Student: The target is large ribosomal subunit protein uL18 from Actinomycetota: MVMKTKNPRIKRKIRIRKKIYGTATKPRLAVFKSNKNIYVQAIDDLGQSTIATASTLSSELKNQNLTVEISKKVGEKLGEALNEIGVKEAVFDRGGYIYHGRVQAVAEGIREKGIKF

The starting nanobody is: DVQLQESGGGLVQAGGSLRLSCAASGSLSSFFATGWWRQAPGKEREFVARINSRGTTVLADSVKGRFTISIDSAENTLALQMNRLKPEDTAVYYCFALDYRSYWGQGTQVTVSS

The predicted pose of the binder on its target:
């Protein structure tokens, strides 16, 4: 068997091991949170690039306590960005976090902007 | 603040070609995505094409095979090559760029006569 180059193997390994992966047309929505901030990125794993991002570091949300309501606004901002680049579908990656509270609020905010996942 | 300026629109007969350009005041390679939307009179805006910082392109189904999007790094311009134009391609074409904020040009008119 002729072994393929690293690109084909990398693509297969991503699909097999993660079970969640993003493409340019259906990006992966990855959430990261800290004590004071929450971040979400839309990621094209096959193209190895971020195509949109939102966080509590925006000027509108800066210096506010991190709450479920602020987290939902972060989700709404990402959904707006996705609409502006013509993305309609995504795959949500809760990143090992439990799907509750602030992480769920981010997802709900994105969905309210019409992104299907 | 980033400024985007479209050029290259005009009147063309069906079956013809046009090349739209979008000049940016900042480096186009620094955006997550750049691309084109269009809006015909009385219709909602319609996504046309985008290109990301790694060169991956996405085109709307309605223009696949006819339009090509590219970045000219030397001139720092985004281009949309439009071939085999149809009357239904008639619209104002808007350049956009996305980083943490979105930026839009003022639009350039493309009119395709039958």
């Amino acid at each position: 068997m002729v072994m393929k180059t690293k690109n084909p193997r990398i693509k297969r390994k991503i699909r097999i091991r993660k079970k969640i992966y993003g493409t340019a047309t259906k990006p992966r929505l990855a959430v990261f949170k800290s004590n004071k901030n929450i971040y979400v990125q839309a990621i094209d794993d096959l193209g190895q690039s971020t195509i949109a991002t939102a966080s509590t570091l925006s000027s509108e949300l800066k210096n506010q306590n991190l709450t479920v309501e602020i987290s939902k606004k972060v989700g709404e901002k990402l959904g707006e960005a996705l609409n502006e680049i013509g993305v309609k579908e995504a795959v949500f990656d809760r990143g090992g976090y439990i799907y509750h509270g602030r992480v769920q609020a981010v997802a709900e905010g994105i969905r309210e902007k019409g992104i299907k996942f | 603040d980033v400024q985007l300026q479209e050029s290259g629109g005009g009147l063309v007969q069906a079956g013809g070609s046009l090349r739209l350009s979008c000049a940016a005041s900042g480096s186009l390679s620094s955006f997550f995505a750049t691309g084109w939307w269009r809006q015909a009179p009385g219709k909602e805006r319609e996504f046309v094409a985008r290109i990301n910082s790694r060169g991956t392109t996405v085109l709307a189904d309605s223009v696949k095979g006819r339009f090509t999007i590219s970045i000219d790094s030397a001139e720092n311009t985004l281009a949309l090559q439009m071939n085999r134009l149809k009357p239904e391609d008639t619209a104002v074409y808007y350049c956009f760029a996305l980083d943490y904020r979105s930026y839009w040009g003022q639009g350039t008119q493309v009119t395709v006569s039958s």

Tutor: Every structure and binding effect we discuss is computed, not measured.

Student: Numbering each chain sequentially, what does the binder edit Phe32→Leu do?

Tutor: Phe32, in CDR1, lies against the target strand from Thr50 to Thr53. Predicted affinity falls with leucine. It reaches only the target's Ile51 and Ala52, and binder Tyr100 loses target Thr53, so the smaller side chain probably covers too little.

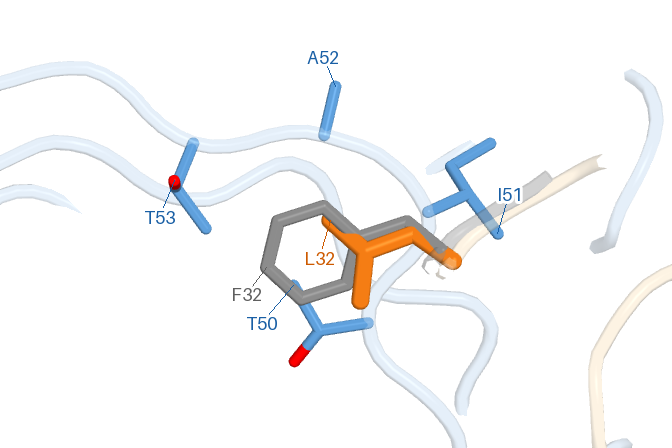
Phe32→Leu beside target Thr50 to Thr53, with the old side chain gray, the new one orange and target residues blue. In every panel, a dashed line is a polar contact in that particular model; only those that persist from model to model count as bonds in the text.

Student: What about Phe32→Thr, Arg50→Val and Leu98→Glu together?

Tutor: Phe32 covers that strand, Arg50 in CDR2 hydrogen-bonds to the backbone of target Ala24 and Ile85, and Leu98 in CDR3 rests on target Ala52, Ala81 and Ile85. The modelled interface deteriorates sharply. No reliable pose emerges, perhaps because bonds vanish while a charge meets a nonpolar patch.

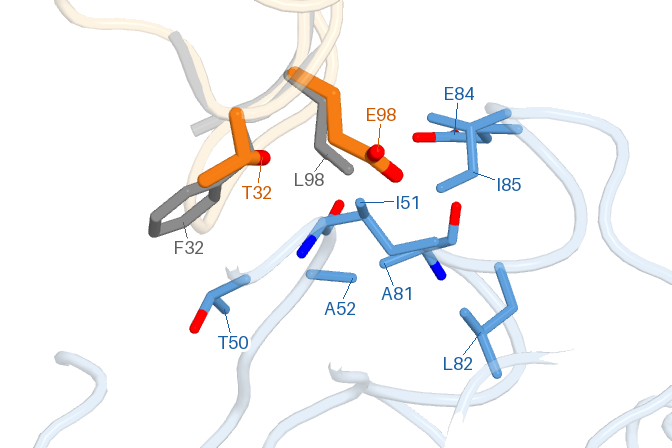
Leu98→Glu and Phe32→Thr near target Ile51, Ala52, Ala81 and Ile85.

Student: And Thr56→Tyr, Phe96→Ala, Leu98→Tyr and Tyr100→Asn?

Tutor: Thr56 grazes target Ala24, Asp44 and Gly47, Phe96 and Leu98 share target Ile85, and Tyr100 meets target Thr53. This mutant is predicted to be very harmful and cannot be placed with confidence. Losing the rings at 96 and 100 may matter, but no edit is isolated.

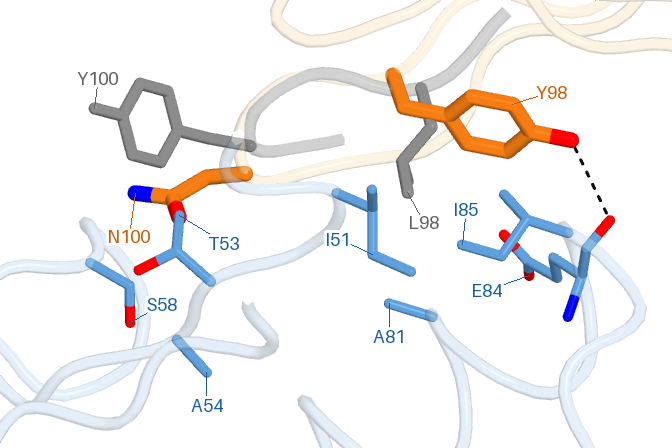
Leu98→Tyr and Tyr100→Asn near target Thr53, Ala81 and Ile85.

Student: How does Leu98→Ile fare alone?

Tutor: Leu98 sits on the target's Ala52, Ala81 and Ile85 patch. Predicted affinity is far lower, with no dependable pose. Isoleucine is similarly nonpolar but branches nearer the backbone, which suggests that shape matters here.

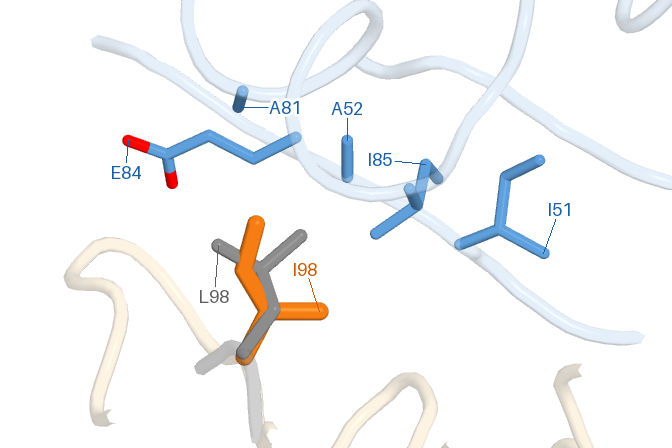
Leu98→Ile beside target Ala52, Ala81 and Ile85.

Student: What happens with Arg50→Tyr?

Tutor: Arg50 bonds to the target backbone at Ala24 and Ile85. The edit is predicted to impair binding severely, leaving the pose uncertain. Tyrosine's single hydroxyl presumably cannot bridge backbone carbonyls as arginine's several donors can.

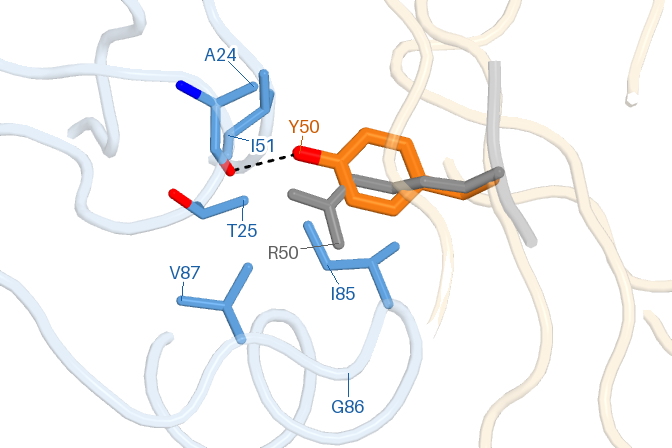
Arg50→Tyr near target Ala24, Ile85 and Gly86.

Student: And Asn52→Asp?

Tutor: Asn52, in CDR2, hydrogen-bonds to target Ser49. The edit is predicted to be helpful, and this mutant replaces the starting design as the current lead. Aspartate keeps the bond but sits near the like-charged target Asp44, so the contacts do not explain the gain.

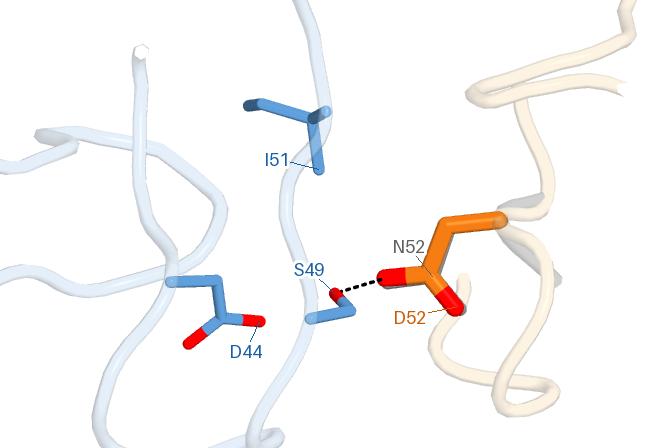
Asn52→Asp beside target Asp44, Ser49 and Ile51.

Student: With Asp52 in place, what do Arg50→Val, Ser53→Met and Arg54→Glu do?

Tutor: Arg50 holds the target backbone and leans on its Ile85, Ser53 brushes target Ser49, and Arg54 lies against target Gln48 and Ser49. Predicted affinity falls steeply, and no pose is convincing. Valine's side chain cannot hydrogen-bond, which is one plausible cause.

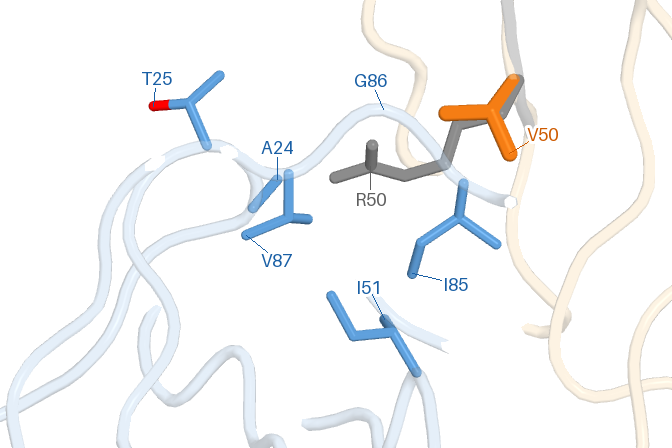
Arg50→Val near target Ala24, Thr25 and Ile85.

Student: What of Arg50→Gln by itself?

Tutor: Arg50 spans target Ala24 and Ile85. With glutamine, the modelled interface deteriorates badly and has no clear arrangement. Glutamine can donate hydrogen bonds, so arginine's reach or charge probably counts too.

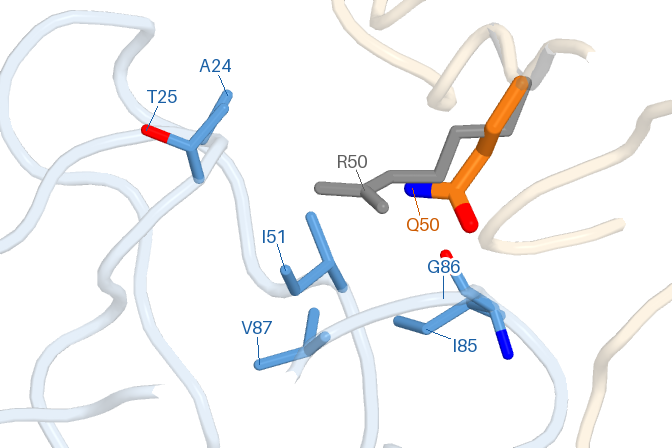
Arg50→Gln near target Ala24, Ile85 and Gly86.

Student: Suppose we combine Phe32→Leu, Leu98→Tyr and Tyr100→Glu.

Tutor: Phe32 and Tyr100 lie on the target strand, and Leu98 on the nonpolar patch. Predicted affinity rises, so all three edits join Asp52 in the current lead. Tyr98 keeps the patch and adds a hydrogen bond to target Thr53's backbone, while Leu32 meets only target Ile51 and Ala52, and Glu100 scarcely reaches target Thr53. The new bond may outweigh the lost packing, but context seems important: Leu32 and Tyr98 each appear in an earlier losing mutant.

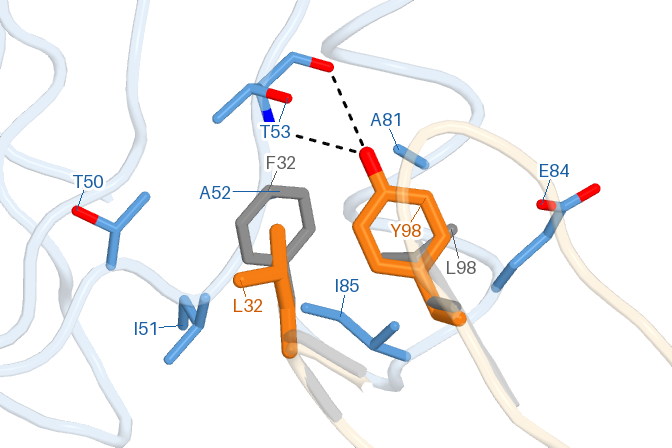
Leu98→Tyr and Phe32→Leu near target Ala52, Thr53, Ala81 and Ile85.

Student: How about Arg50→Gln, Ser53→Leu, Arg54→Asn and Ser102→His?

Tutor: Arg50 makes its backbone bonds, Ser53 and Arg54 sit by target Ser49, and Ser102 in CDR3 hydrogen-bonds to target Glu84. The set is predicted to be very harmful, with no trustworthy pose. Arg50→Gln could suffice, given its effect alone.

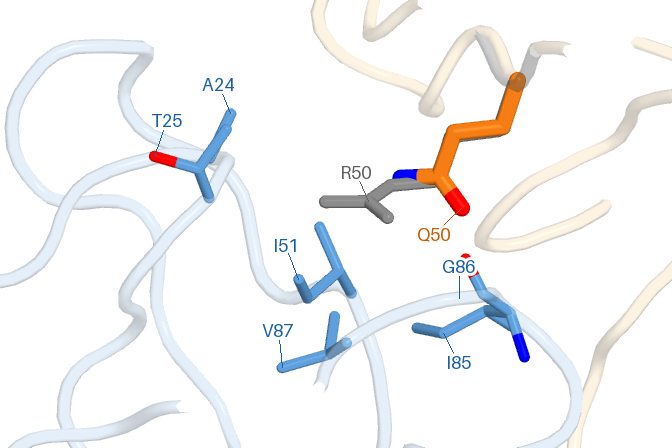
Arg50→Gln beside target Ala24, Ile51 and Ile85.

Student: And Leu32→Phe, Arg50→Asn, Phe96→Trp and Tyr98→Arg?

Tutor: Leu32 touches target Ile51 and Ala52, while the other three converge on target Ile85. Predicted affinity is much lower, and the placement is unresolved. Shortening residue 50 and bringing charge to the nonpolar patch are both suspects.

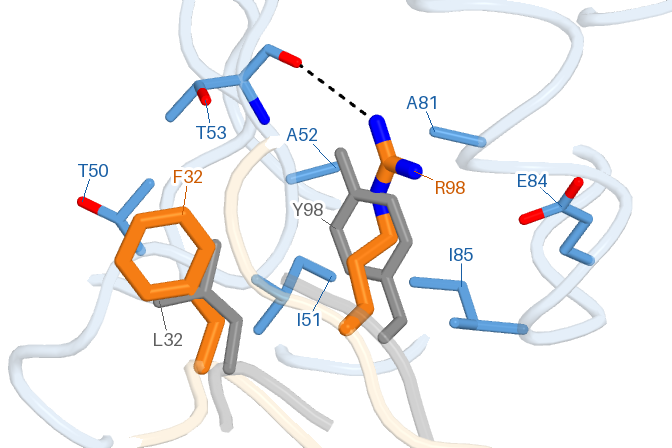
Tyr98→Arg and Leu32→Phe near target Ile51, Ala52 and Ile85.

Student: What follows from Leu32→Met, Asp52→Thr and Ser53→Thr?

Tutor: Leu32 rests on the target strand, Asp52 bonds to target Ser49, and Ser53 skims that serine. These edits are predicted to be harmless but no better, so the current lead stays. Met32 gains target Thr53, Thr52 loses the hydrogen bond, and binder Thr53 makes no lasting contact. Binder Arg54 also leaves target Ser49, and binder Trp104 leaves target Glu84. Gains and losses may cancel.

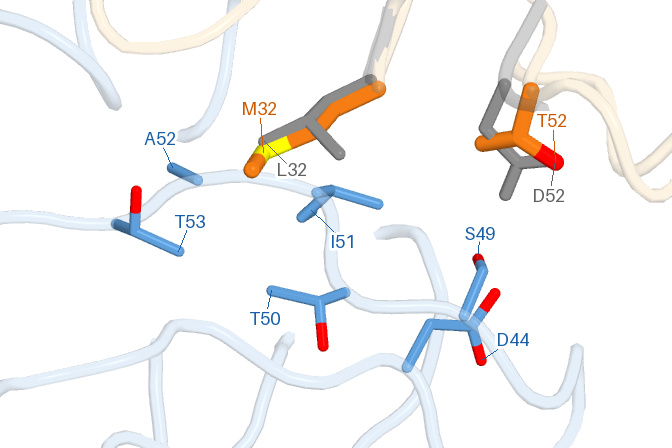
Leu32→Met and Asp52→Thr near target Ser49, Ile51 and Thr53.

Student: What about Arg50→Tyr, Arg54→Ser, Val58→Met and Ser102→Lys?

Tutor: Arg50 bonds to the target backbone and Ser102 to target Glu84. Arg54 meets target Gln48 and Ser49, and Val58 covers the target loop at Ala24 and Thr25. The mutant is predicted to impair binding greatly. Its pose is indeterminate, as with Arg50→Tyr alone, a likely contributor.

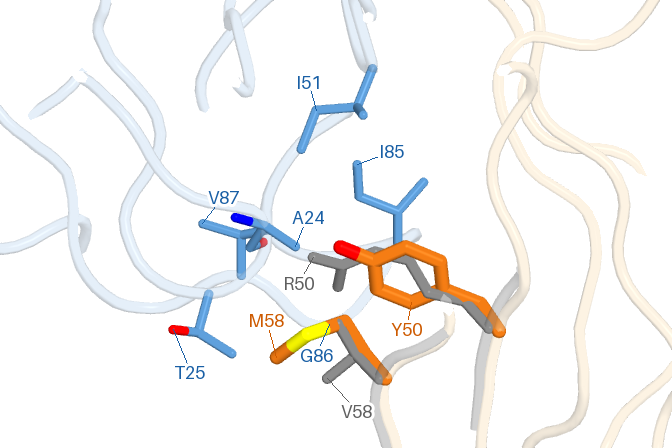
Arg50→Tyr and Val58→Met near target Ala24, Thr25 and Ile85.

Student: And Leu32→Tyr, Ala33→Val, Arg50→Ser and Glu100→Tyr?

Tutor: Leu32 lies on the target strand, which Glu100 just reaches, and Ala33 and Arg50 contact target Ile85. Predicted affinity falls a long way, without a credible pose. Serine is probably too short to replace arginine's bonds, though the other edits may contribute.

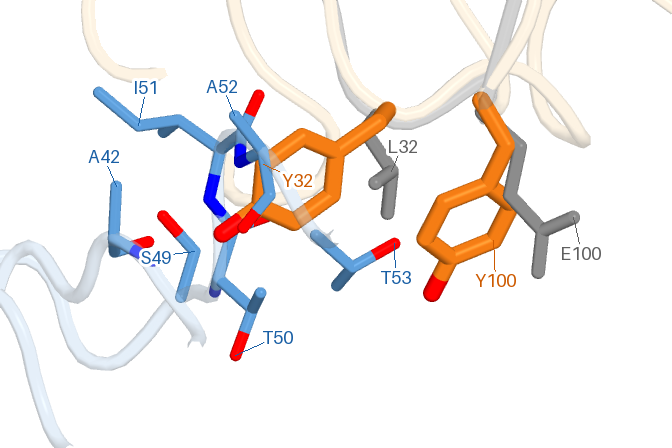
Leu32→Tyr and Glu100→Tyr beside target Ser49 to Thr53.

Student: How do Ser53→Leu, Val58→Tyr, Phe96→Val and Ser102→Trp fare?

Tutor: The old residues meet, in order, the target's Ser49 (lightly), Ala24 and Thr25, Ile85, and Glu84. The modelled interface deteriorates severely, losing any definite pose even with Arg50 intact. The larger side chains may crowd the site while Val96 leaves a gap.

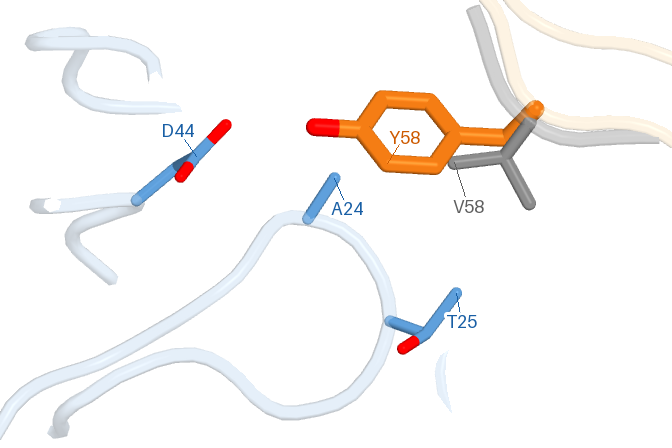
Val58→Tyr near target Ala24, Thr25 and Asp44.

Student: What do Ser29→Leu, Ala33→Val, Asp52→Tyr and Ser102→Thr do?

Tutor: Ser29 has no consistent target contact, Ala33 touches target Ile85, and Asp52 and Ser102 bond to target Ser49 and Glu84 respectively. The modelled interface improves, making this the current lead. Tyr52 trades the old bond for one to target Ala24's backbone and nestles against target Ala24, Asp44, Ser49 and Ile51. Val33 adds target Ile51, Thr102 keeps its bond while adding packing on target Glu84, and Leu29 still finds no steady partner.

Nearby, binder Trp37 and Arg50 gain target Gly86, although Arg50 stops packing against target Ile85 and Arg54 against target Ser49. Fuller packing overall probably explains the gain, but no single edit can take the credit.

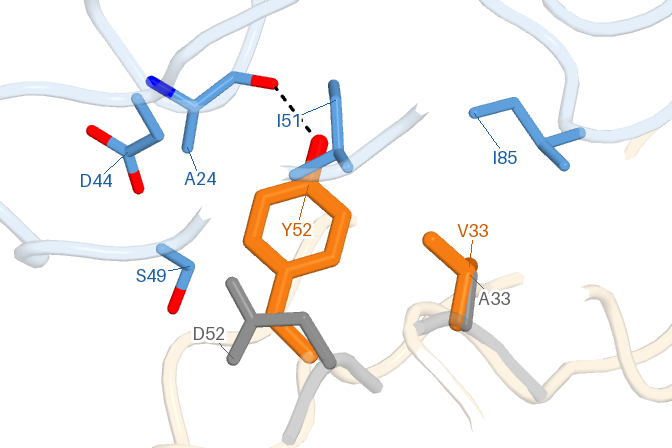
Asp52→Tyr and Ala33→Val near target Ala24, Asp44, Ser49, Ile51 and Ile85.

Student: Which design is best overall?

Tutor: That one, with predicted affinity far higher than at the start. It carries Ser29→Leu, Phe32→Leu, Ala33→Val, Asn52→Tyr, Leu98→Tyr, Tyr100→Glu and Ser102→Thr: DVQLQESGGGLVQAGGSLRLSCAASGSLLSFLVTGWWRQAPGKEREFVARIYSRGTTVLADSVKGRFTISIDSAENTLALQMNRLKPEDTAVYYCFAYDERTYWGQGTQVTVSS

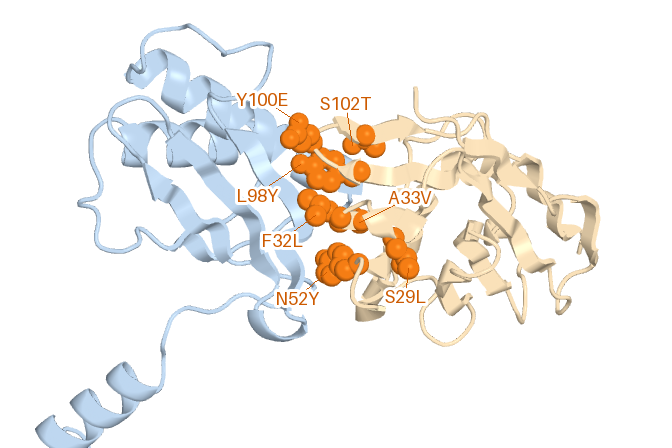
The final complex, with the target pale blue, the binder pale orange and side chains that differ from the start as orange spheres.

Student: So what does this target want from a binder?

Tutor: The predictions favor nonpolar cover for the target's Ile51, Ala52, Ala81 and Ile85, together with hydrogen bonds to its exposed backbone. On the binder, that means arginine at 50 and, in the combinations seen, tyrosines at 52 and 98 that both pack and bond. Binder Leu32, Val33, Phe47, Val58 and Phe96 supply further packing, while the small hydroxyl-bearing Thr102 joins framework Trp37 and Trp104 around target Glu84.

They disfavor replacing Arg50, since every mutant lacking it fares far worse, and putting isoleucine at 98. Charge at 98, small residues at 96 and bulky ones at 58 or 102 also look risky, though that evidence comes only from combined edits.